The starting design is a 69-residue minibinder against large ribosomal subunit protein bL17 from Bacillota.

Target sequence: MPGYRKLGRSSDQRKALLRNQVTNLLWHGRIETTEARAKEVRGIAEKLITLAVKEYDKSVKVTKEINNEKGQTVTMEVTNDMPSKLHARRQMMAYLYDMKAPREEDETKKEYAERKREVKHPLIEKMFDEYGPKYRERNDNQTSGGGYTRILKKGPRRGDGAETVIIELI

Starting design: GDEIEEVLDEDQKEFLKMLDELHEEYPEAKKNGMTDEEVKAAWLELAKERGVPEEYNEQIGYFVALLNQ

This is the structural model for those sequences.
């Protein structure tokens, strides 16, 4: 019964490639690909940025009391997502691959592991912390809402002559 | 506007559905004394039962930690 889904393995590979390209565009800000692929990447990347534009500021800050190492009660401020932002976060988790910051040259394995533990999905945080505010401000400053990406033609590549482009975030 | 759900495949939709359920059930699990590790383990087993790809296992752990805030 469900086995016919597995017989579509080439479709699964195409989806994985597309997912990876969207992830890399949002993480690095630009990628090089074919024109046809860039148009597919654009559609999905802009939907994800739209989620961030809509939801990035829908959090509440609450104060909670914790005990420090010395047994003293101290307060800390934590940020809780409102339900619609948490839903947007889940949608991003379903599509985007997790990107990990590279280990720094003089960073020990222990220090790197602790840094990775502190920021567990840095691309999603980048979506809300960087792209949300940036593109909402841009939308507010424009009379017509535009896309968040642009495609720059590089011309046909050697070999098969496929049209190559750079797609990048504006 | 445009909903990302229209571009999700069936595995991604099942994962999203499972995270929605985890969000709804997490408060009761904690009230009943489950640790975050026990919640994570239970939901990793549920992911296997539902055929959710193993690539999402780290994301389940991330989401449990997020709910604990």
């Amino acid at each position: 019964m469900p086995g016919y889904r597995k017989l579509g393995r080439s479709s699964d590979q195409r989806k994985a490639l597309l997912r990876n390209q969207v992830t890399n565009l949002l993480w690095h800000g630009r990628i090089e690909t074919t024109e046809a692929r860039a148009k597919e990447v654009r559609g999905i990347a802009e939907k994800l940025i739209t989620l961030a534009v809509k939801e990035y500021d829908k959090s509440v800050k609450v104060t909670k009391e914790i005990n420090n190492e010395k047994g003293q009660t101290v307060t800390m401020e934590v940020t809780n997502d409102m339900p619609s932002k948490l839903h947007a976060r889940r949608q991003m988790m379903a599509y985007l691959y997790d990107m990990k910051a590279p280990r720094e040259e003089d960073e020990t394995k222990k220090e790197y592991a602790e840094r990775k533990r502190e920021v567990k999905h840095p691309l999603i945080e980048k979506m809300f912390d960087e792209y949300g505010p940036k593109y909402r401000e841009r939308n507010d400053n424009q009379t017509s809402g535009g896309g968040y990406t642009r495609i720059l033609k590089k011309g046909p590549r050697r070999g098969d002559g496929a049209e190559t482009v750079i797609i990048e975030l504006i | 506007g445009d909903e990302i759900e229209e571009v999700l495949d069936e595995d991604q939709k099942e994962f999203l559905k499972m995270l929605d359920e985890l969000h709804e059930e997490y408060p009761e699990a904690k009230k009943n004394g489950m640790t975050d590790e026990e919640v994570k383990a239970a939901w990793l087993e549920l992911a296997k039962e539902r055929g959710v790809p193993e690539e999402y296992n780290e994301q389940i752990g991330y989401f449990v930690a997020l709910l604990n805030q």

The binder's first and third helices lie against the target helix carrying L86, R90, M93 and A94. Binder F15, L16, L19 and F63 form a nonpolar patch, flanked by polar contacts from D20, Q59 and Y62, while the opening loop reaches target I44, L48 and Y95. All structures here, and all gains, losses and ties, are computational estimates rather than measurements.

## Round 1: Q59V

Problem: Does Q59V leave the target bound more firmly than the starting design does?

Solution: No, far less firmly, by prediction. Binder Q59 rests on target M93 and hydrogen-bonds to target H121. With valine, no reliable pose emerges, perhaps because it is shorter and cannot make that bond.

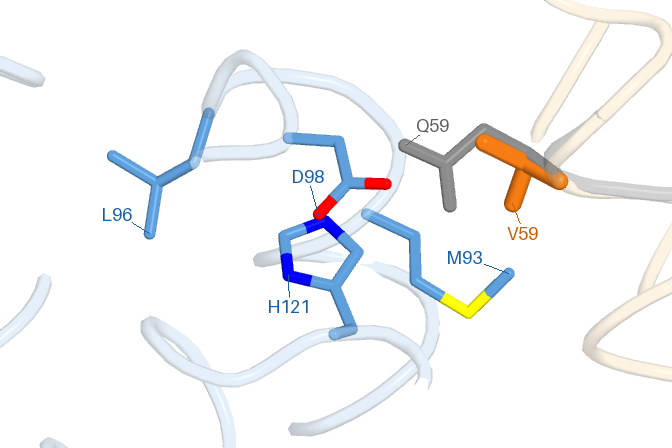
Q59V is overlaid on the earlier pose, with the old side chain gray, the new one orange, and target M93, L96, D98 and H121 blue. Here and below, any dashes link polar atoms that lie close in one sampled model; a bond that most other predictions lack is treated as absent in the text.

## Round 2: D20S

Problem: Does D20S outperform the running best?

Solution: No, it is predicted to underperform badly. Binder D20 forms a salt bridge with target R90, and the variant cannot be placed with confidence. Serine may be too short to engage the arginine.

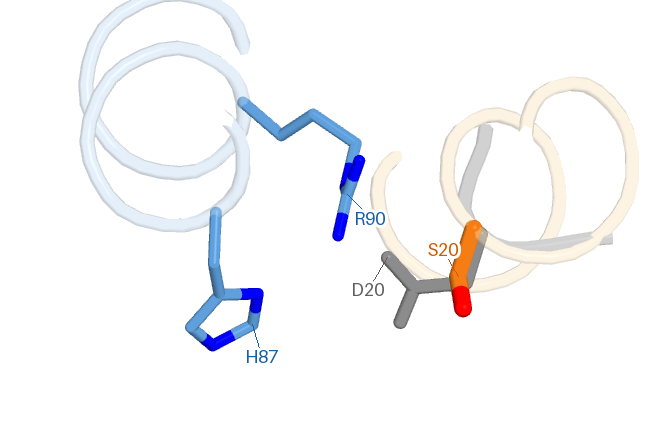
D20S is overlaid on the earlier pose beside target H87 and R90.

## Round 3: L8V

Problem: What is the impact of L8V on binding strength?

Solution: Computed strength falls sharply. Binder L8 lies against target A94 and Y95, which the shorter valine probably struggles to reach. The variant's placement is uncertain.

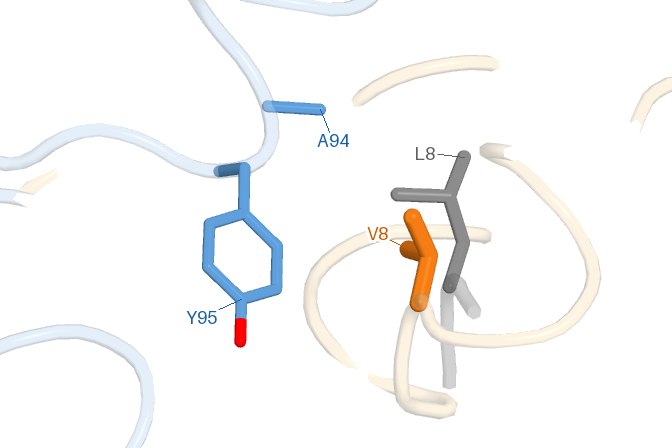
L8V is shown with target A94 and Y95.

## Round 4: L16F

Problem: Will the target be bound less tightly after L16F?

Solution: No, about equally tightly in the model. Phenylalanine keeps leucine's packing against target R90 and Q91 and adds H87, while binder Q12 loses its hydrogen bond to the target A94 backbone. The edit is not kept.

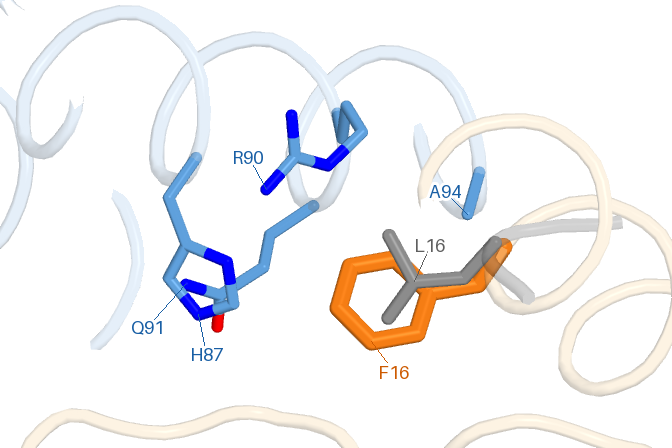
L16F is shown with target H87, R90, Q91 and A94.

## Round 5: L16Q

Problem: What happens to binding with L16Q?

Solution: Predicted binding drops steeply, and no dependable pose remains. Binder position 16 seems to need a nonpolar surface against target R90 and Q91, which leucine and phenylalanine both offer.

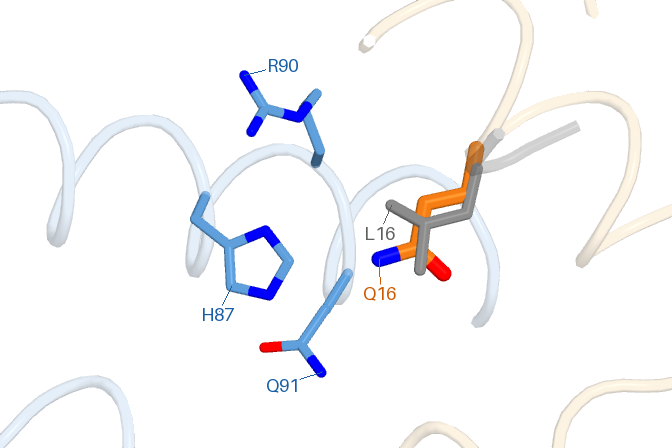
L16Q is shown with target H87, R90 and Q91.

## Round 6: Q12I

Problem: Does Q12I give a firmer hold than the running best?

Solution: No, the expected hold is much weaker, with no settled pose. Binder Q12 touches target A94 and hydrogen-bonds to its backbone. Round 4 loses that bond without net harm, so isoleucine's branched, nonpolar shape may also be at fault.

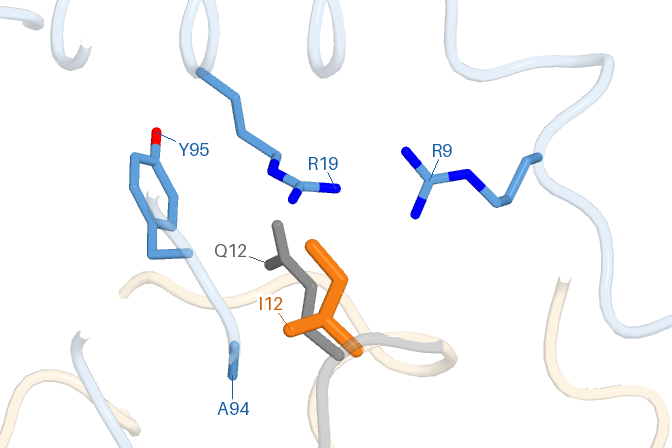
Q12I is shown with target R9, R19, A94 and Y95.

## Round 7: G61D

Problem: Is it correct that G61D outperforms the running best?

Solution: Yes, it is predicted to bind better and becomes the running best. Glycine has no lasting target contact, whereas aspartate grazes target K120, and binder Y62 gains packing against target R89. A negative charge near the lysine plausibly helps, though no salt bridge appears.

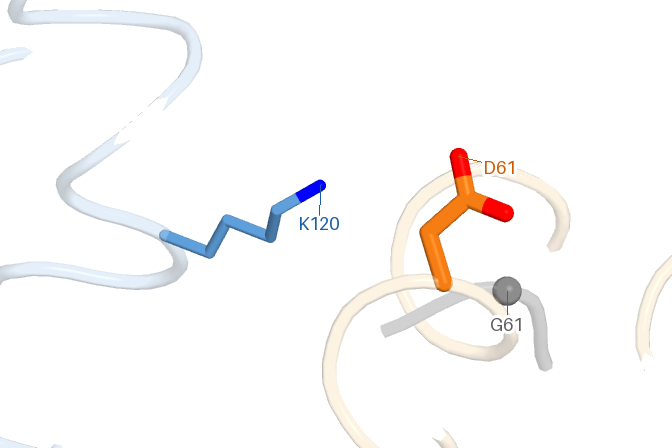
G61D is shown with target K120.

## Round 8: Y56K

Problem: How does Y56K affect binding strength?

Solution: Modelled strength decreases greatly. Binder Y56 rests on target A94 and hydrogen-bonds to its backbone and to target R19. Lysine replaces these contacts with a positive charge near R19, probably repelling it. Binder E55 also loses its salt bridge to that arginine.

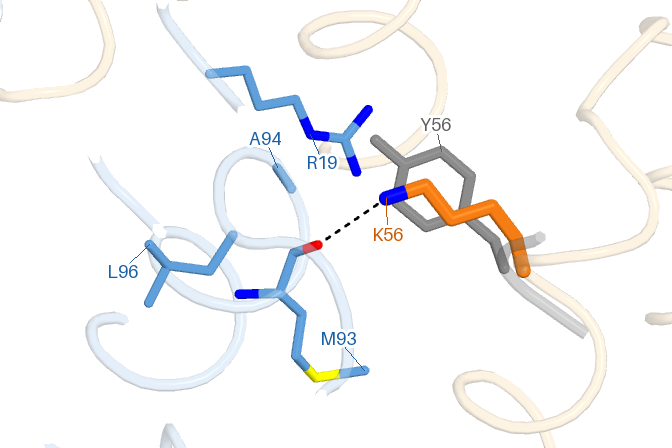
Y56K is shown with target R19, M93, A94 and L96.

## Round 9: E3D+D20N+H23F

Problem: Does E3D+D20N+H23F loosen the hold on the target?

Solution: No, the predicted hold tightens, and all three edits join G61D. Binder F23 gives up histidine's hydrogen bond to target R90 but packs against target P83, L86 and R90. Binder N20 holds that arginine by a hydrogen bond instead of a salt bridge, and D3 only brushes target K47, where E3 rested. The broader aromatic packing may help, but no edit is tested alone.

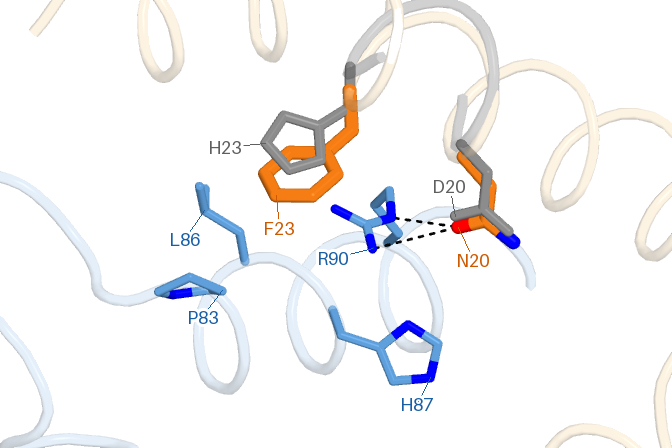
H23F and D20N are shown with target P83, L86, H87 and R90.

## Round 10: I4Y+E55Y+Y62M

Problem: What becomes of binding after I4Y+E55Y+Y62M?

Solution: Computed binding falls a long way. Binder M62 keeps tyrosine's packing but loses its hydrogen bonds to target R89 and E125. Binder Y55 trades a salt bridge with target R19 for a hydrogen bond, and binder Y4 leaves target K47 while bonding to the target Q91 backbone. The lost polar links are plausible causes, though the edits cannot be separated.

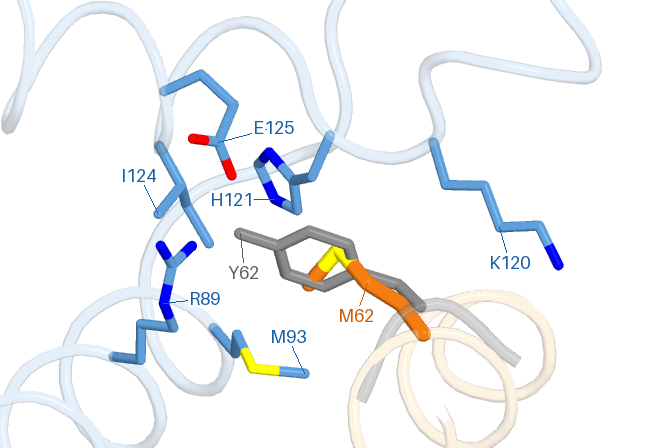
Y62M is shown with target R89, M93, K120, H121, I124 and E125.

## Round 11: L67E

Problem: Is the target held more firmly with L67E?

Solution: No, far less firmly in the prediction. Binder L67 only skims target L86. Glutamate gains a salt bridge with target K64, but binder L66 comes off target R89. The new charge pair apparently fails to repay the disturbance nearby.

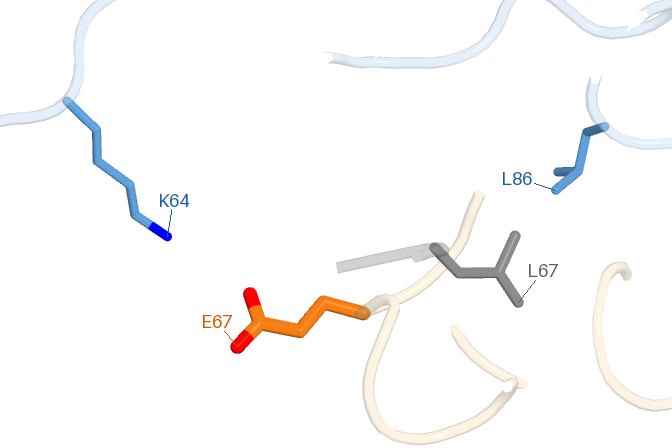
L67E is shown with target K64 and L86.

## Round 12: E5R+L19V+E55K

Problem: Does E5R+L19V+E55K beat the running best?

Solution: No, its predicted binding is far worse, without a trustworthy pose. Beforehand, binder E5 grazes target H87 and Q91, binder L19 covers target R90 and M93, and binder E55 pairs with target R19. Reversing two charges near a basic surface and shrinking a central side chain could each contribute.

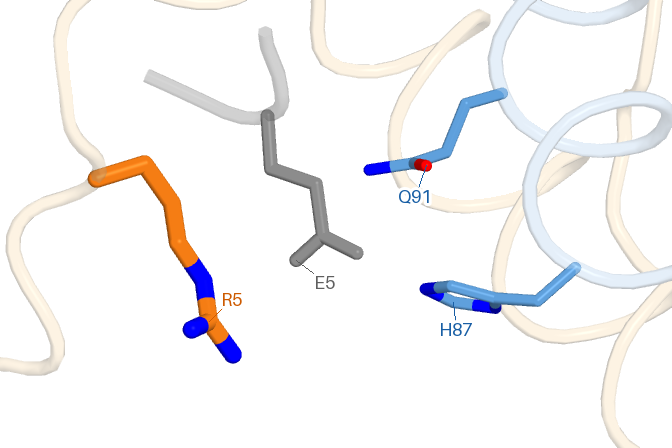
E5R is overlaid on the earlier pose beside target H87 and Q91.

## Round 13: L16D+F63Q+L66W

Problem: What does L16D+F63Q+L66W do to binding strength?

Solution: Expected strength drops heavily, and the pose is unresolved. Binder L16, F63 and L66 together cover target R89, R90 and M93. Making two of them polar and enlarging the third probably spoils that fit, although each edit's share is unknown.

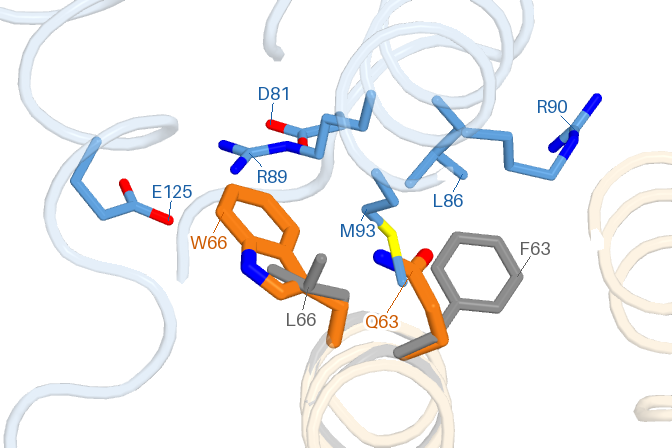
F63Q and L66W are overlaid on the earlier pose near target L86, R89, R90 and M93.

## Round 14: P27S

Problem: Will P27S leave the target less tightly bound?

Solution: No, more tightly by prediction, so it joins the running best. Neither proline nor serine makes steady target contact. Elsewhere, binder V7, D9 and Q12 gain packing against target K47, K15 and Y95, respectively. Binder Q12 and Y56 lose contacts with target A94, and binder F23 leaves target P83. Removing proline may relax the first helix, but the contacts do not clearly explain the gain.

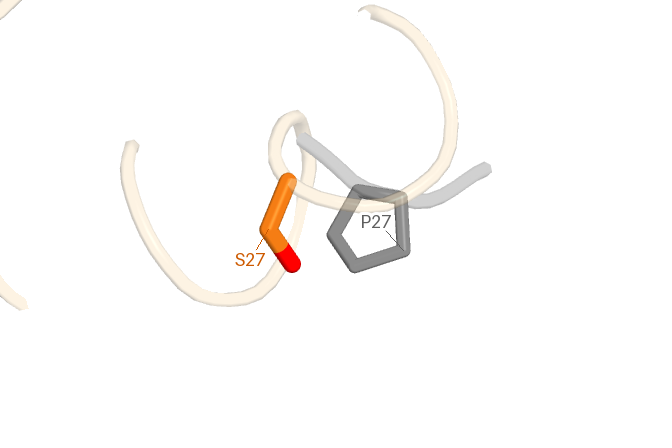
P27S is shown with no target residue near enough to draw.

## Round 15: E5N+Q12W+F63L

Problem: How does binding respond to E5N+Q12W+F63L?

Solution: Modelled binding decreases sharply. Binder W12 extends beyond target Y95 to target L7, R19 and A94. Binder N5 loses glutamate's hydrogen bond to target Q91, and binder L63 keeps only a faint touch on target M93. Binder L8, F15 and L16 all lose packing on the central target helix, which may outweigh new salt bridges from the opening loop.

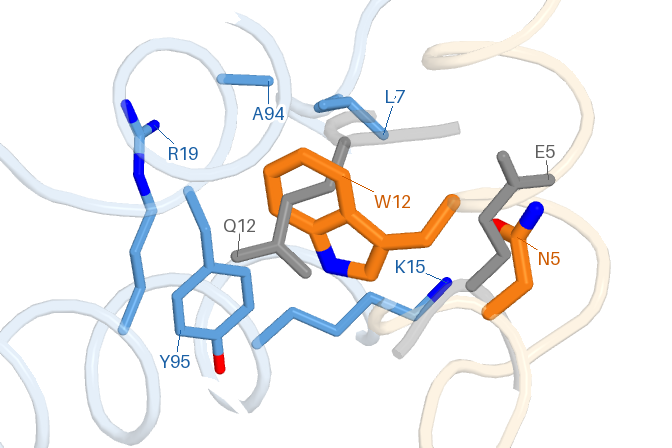
Q12W and E5N are shown with target L7, K15, R19, A94 and Y95, with the old binder overlaid on the new pose.

## Round 16: L8M

Problem: Does L8M grip the target more firmly than the running best?

Solution: No, the computed grip is about the same, and leucine stays. Methionine keeps contact with target A94 and exchanges target Y95 for Q91. Binder Q12 regains its bond to the target A94 backbone, while binder V7 leaves target K47. Unlike valine, methionine seems long enough for this spot.

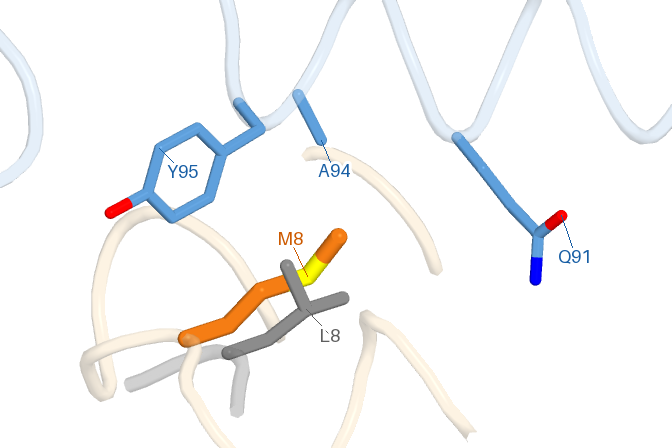
L8M is shown with target Q91, A94 and Y95.

## Round 17: L19F+N20D+D61S

Problem: Is it fair to say L19F+N20D+D61S outperforms the running best?

Solution: No, it is predicted to fall far short, with no convincing pose. Beforehand, binder L19 lies against target R90 and M93, binder N20 bonds to that arginine, and binder D61 rests on target K120. Aspartate at position 20 is tolerated in the starting design, so crowding by F19 or the loss of D61 seems likelier, though neither is isolated.

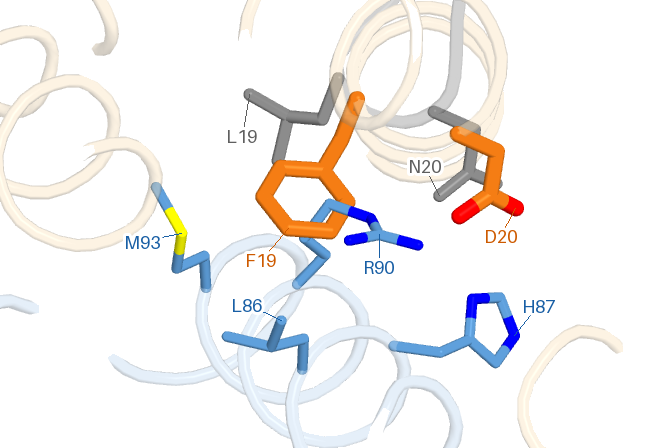
L19F and N20D are overlaid on the earlier pose beside target L86, H87, R90 and M93.

## What the target wants

The overall best design carries E3D+D20N+H23F+P27S+G61D and is predicted to bind far better than the start, with a confidently modelled interface.

Final design: GDDIEEVLDEDQKEFLKMLNELFEEYSEAKKNGMTDEEVKAAWLELAKERGVPEEYNEQIDYFVALLNQ

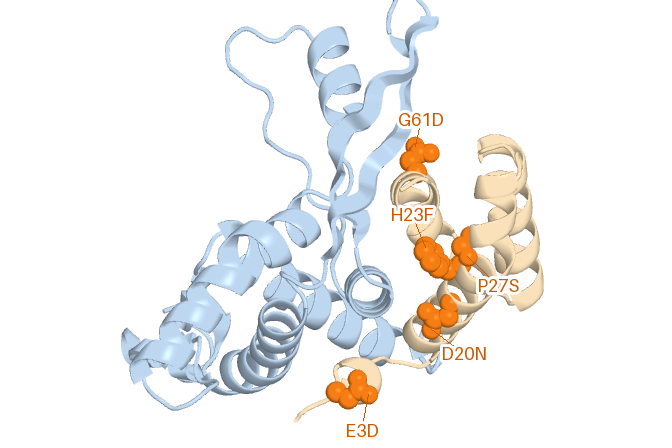
The final complex shows the target in pale blue and the binder in pale orange, with side chains that differ from the start as orange spheres.

The predictions favor a nonpolar binder face, built from L8, F15, L16, L19, F23 and L66, along the target helix from L86 to Y95. Binder position 8 accepts leucine or methionine, and position 16 leucine or phenylalanine.

Around that face, they favor polar side chains with enough reach: binder N20 to target R90, binder Q59 to target H121, binder Y62 to target R89 and E125, and binder E55 and Y56 to target R19. They also prefer aspartate at binder position 61, beside target K120, and serine over proline at binder position 27.

They disfavor valine at binder positions 8 and 59, isoleucine at 12, a polar residue at 16, serine at 20 and positive charge facing target R19. New salt bridges at the rim appear not to be worth the loss of packing along the central target helix.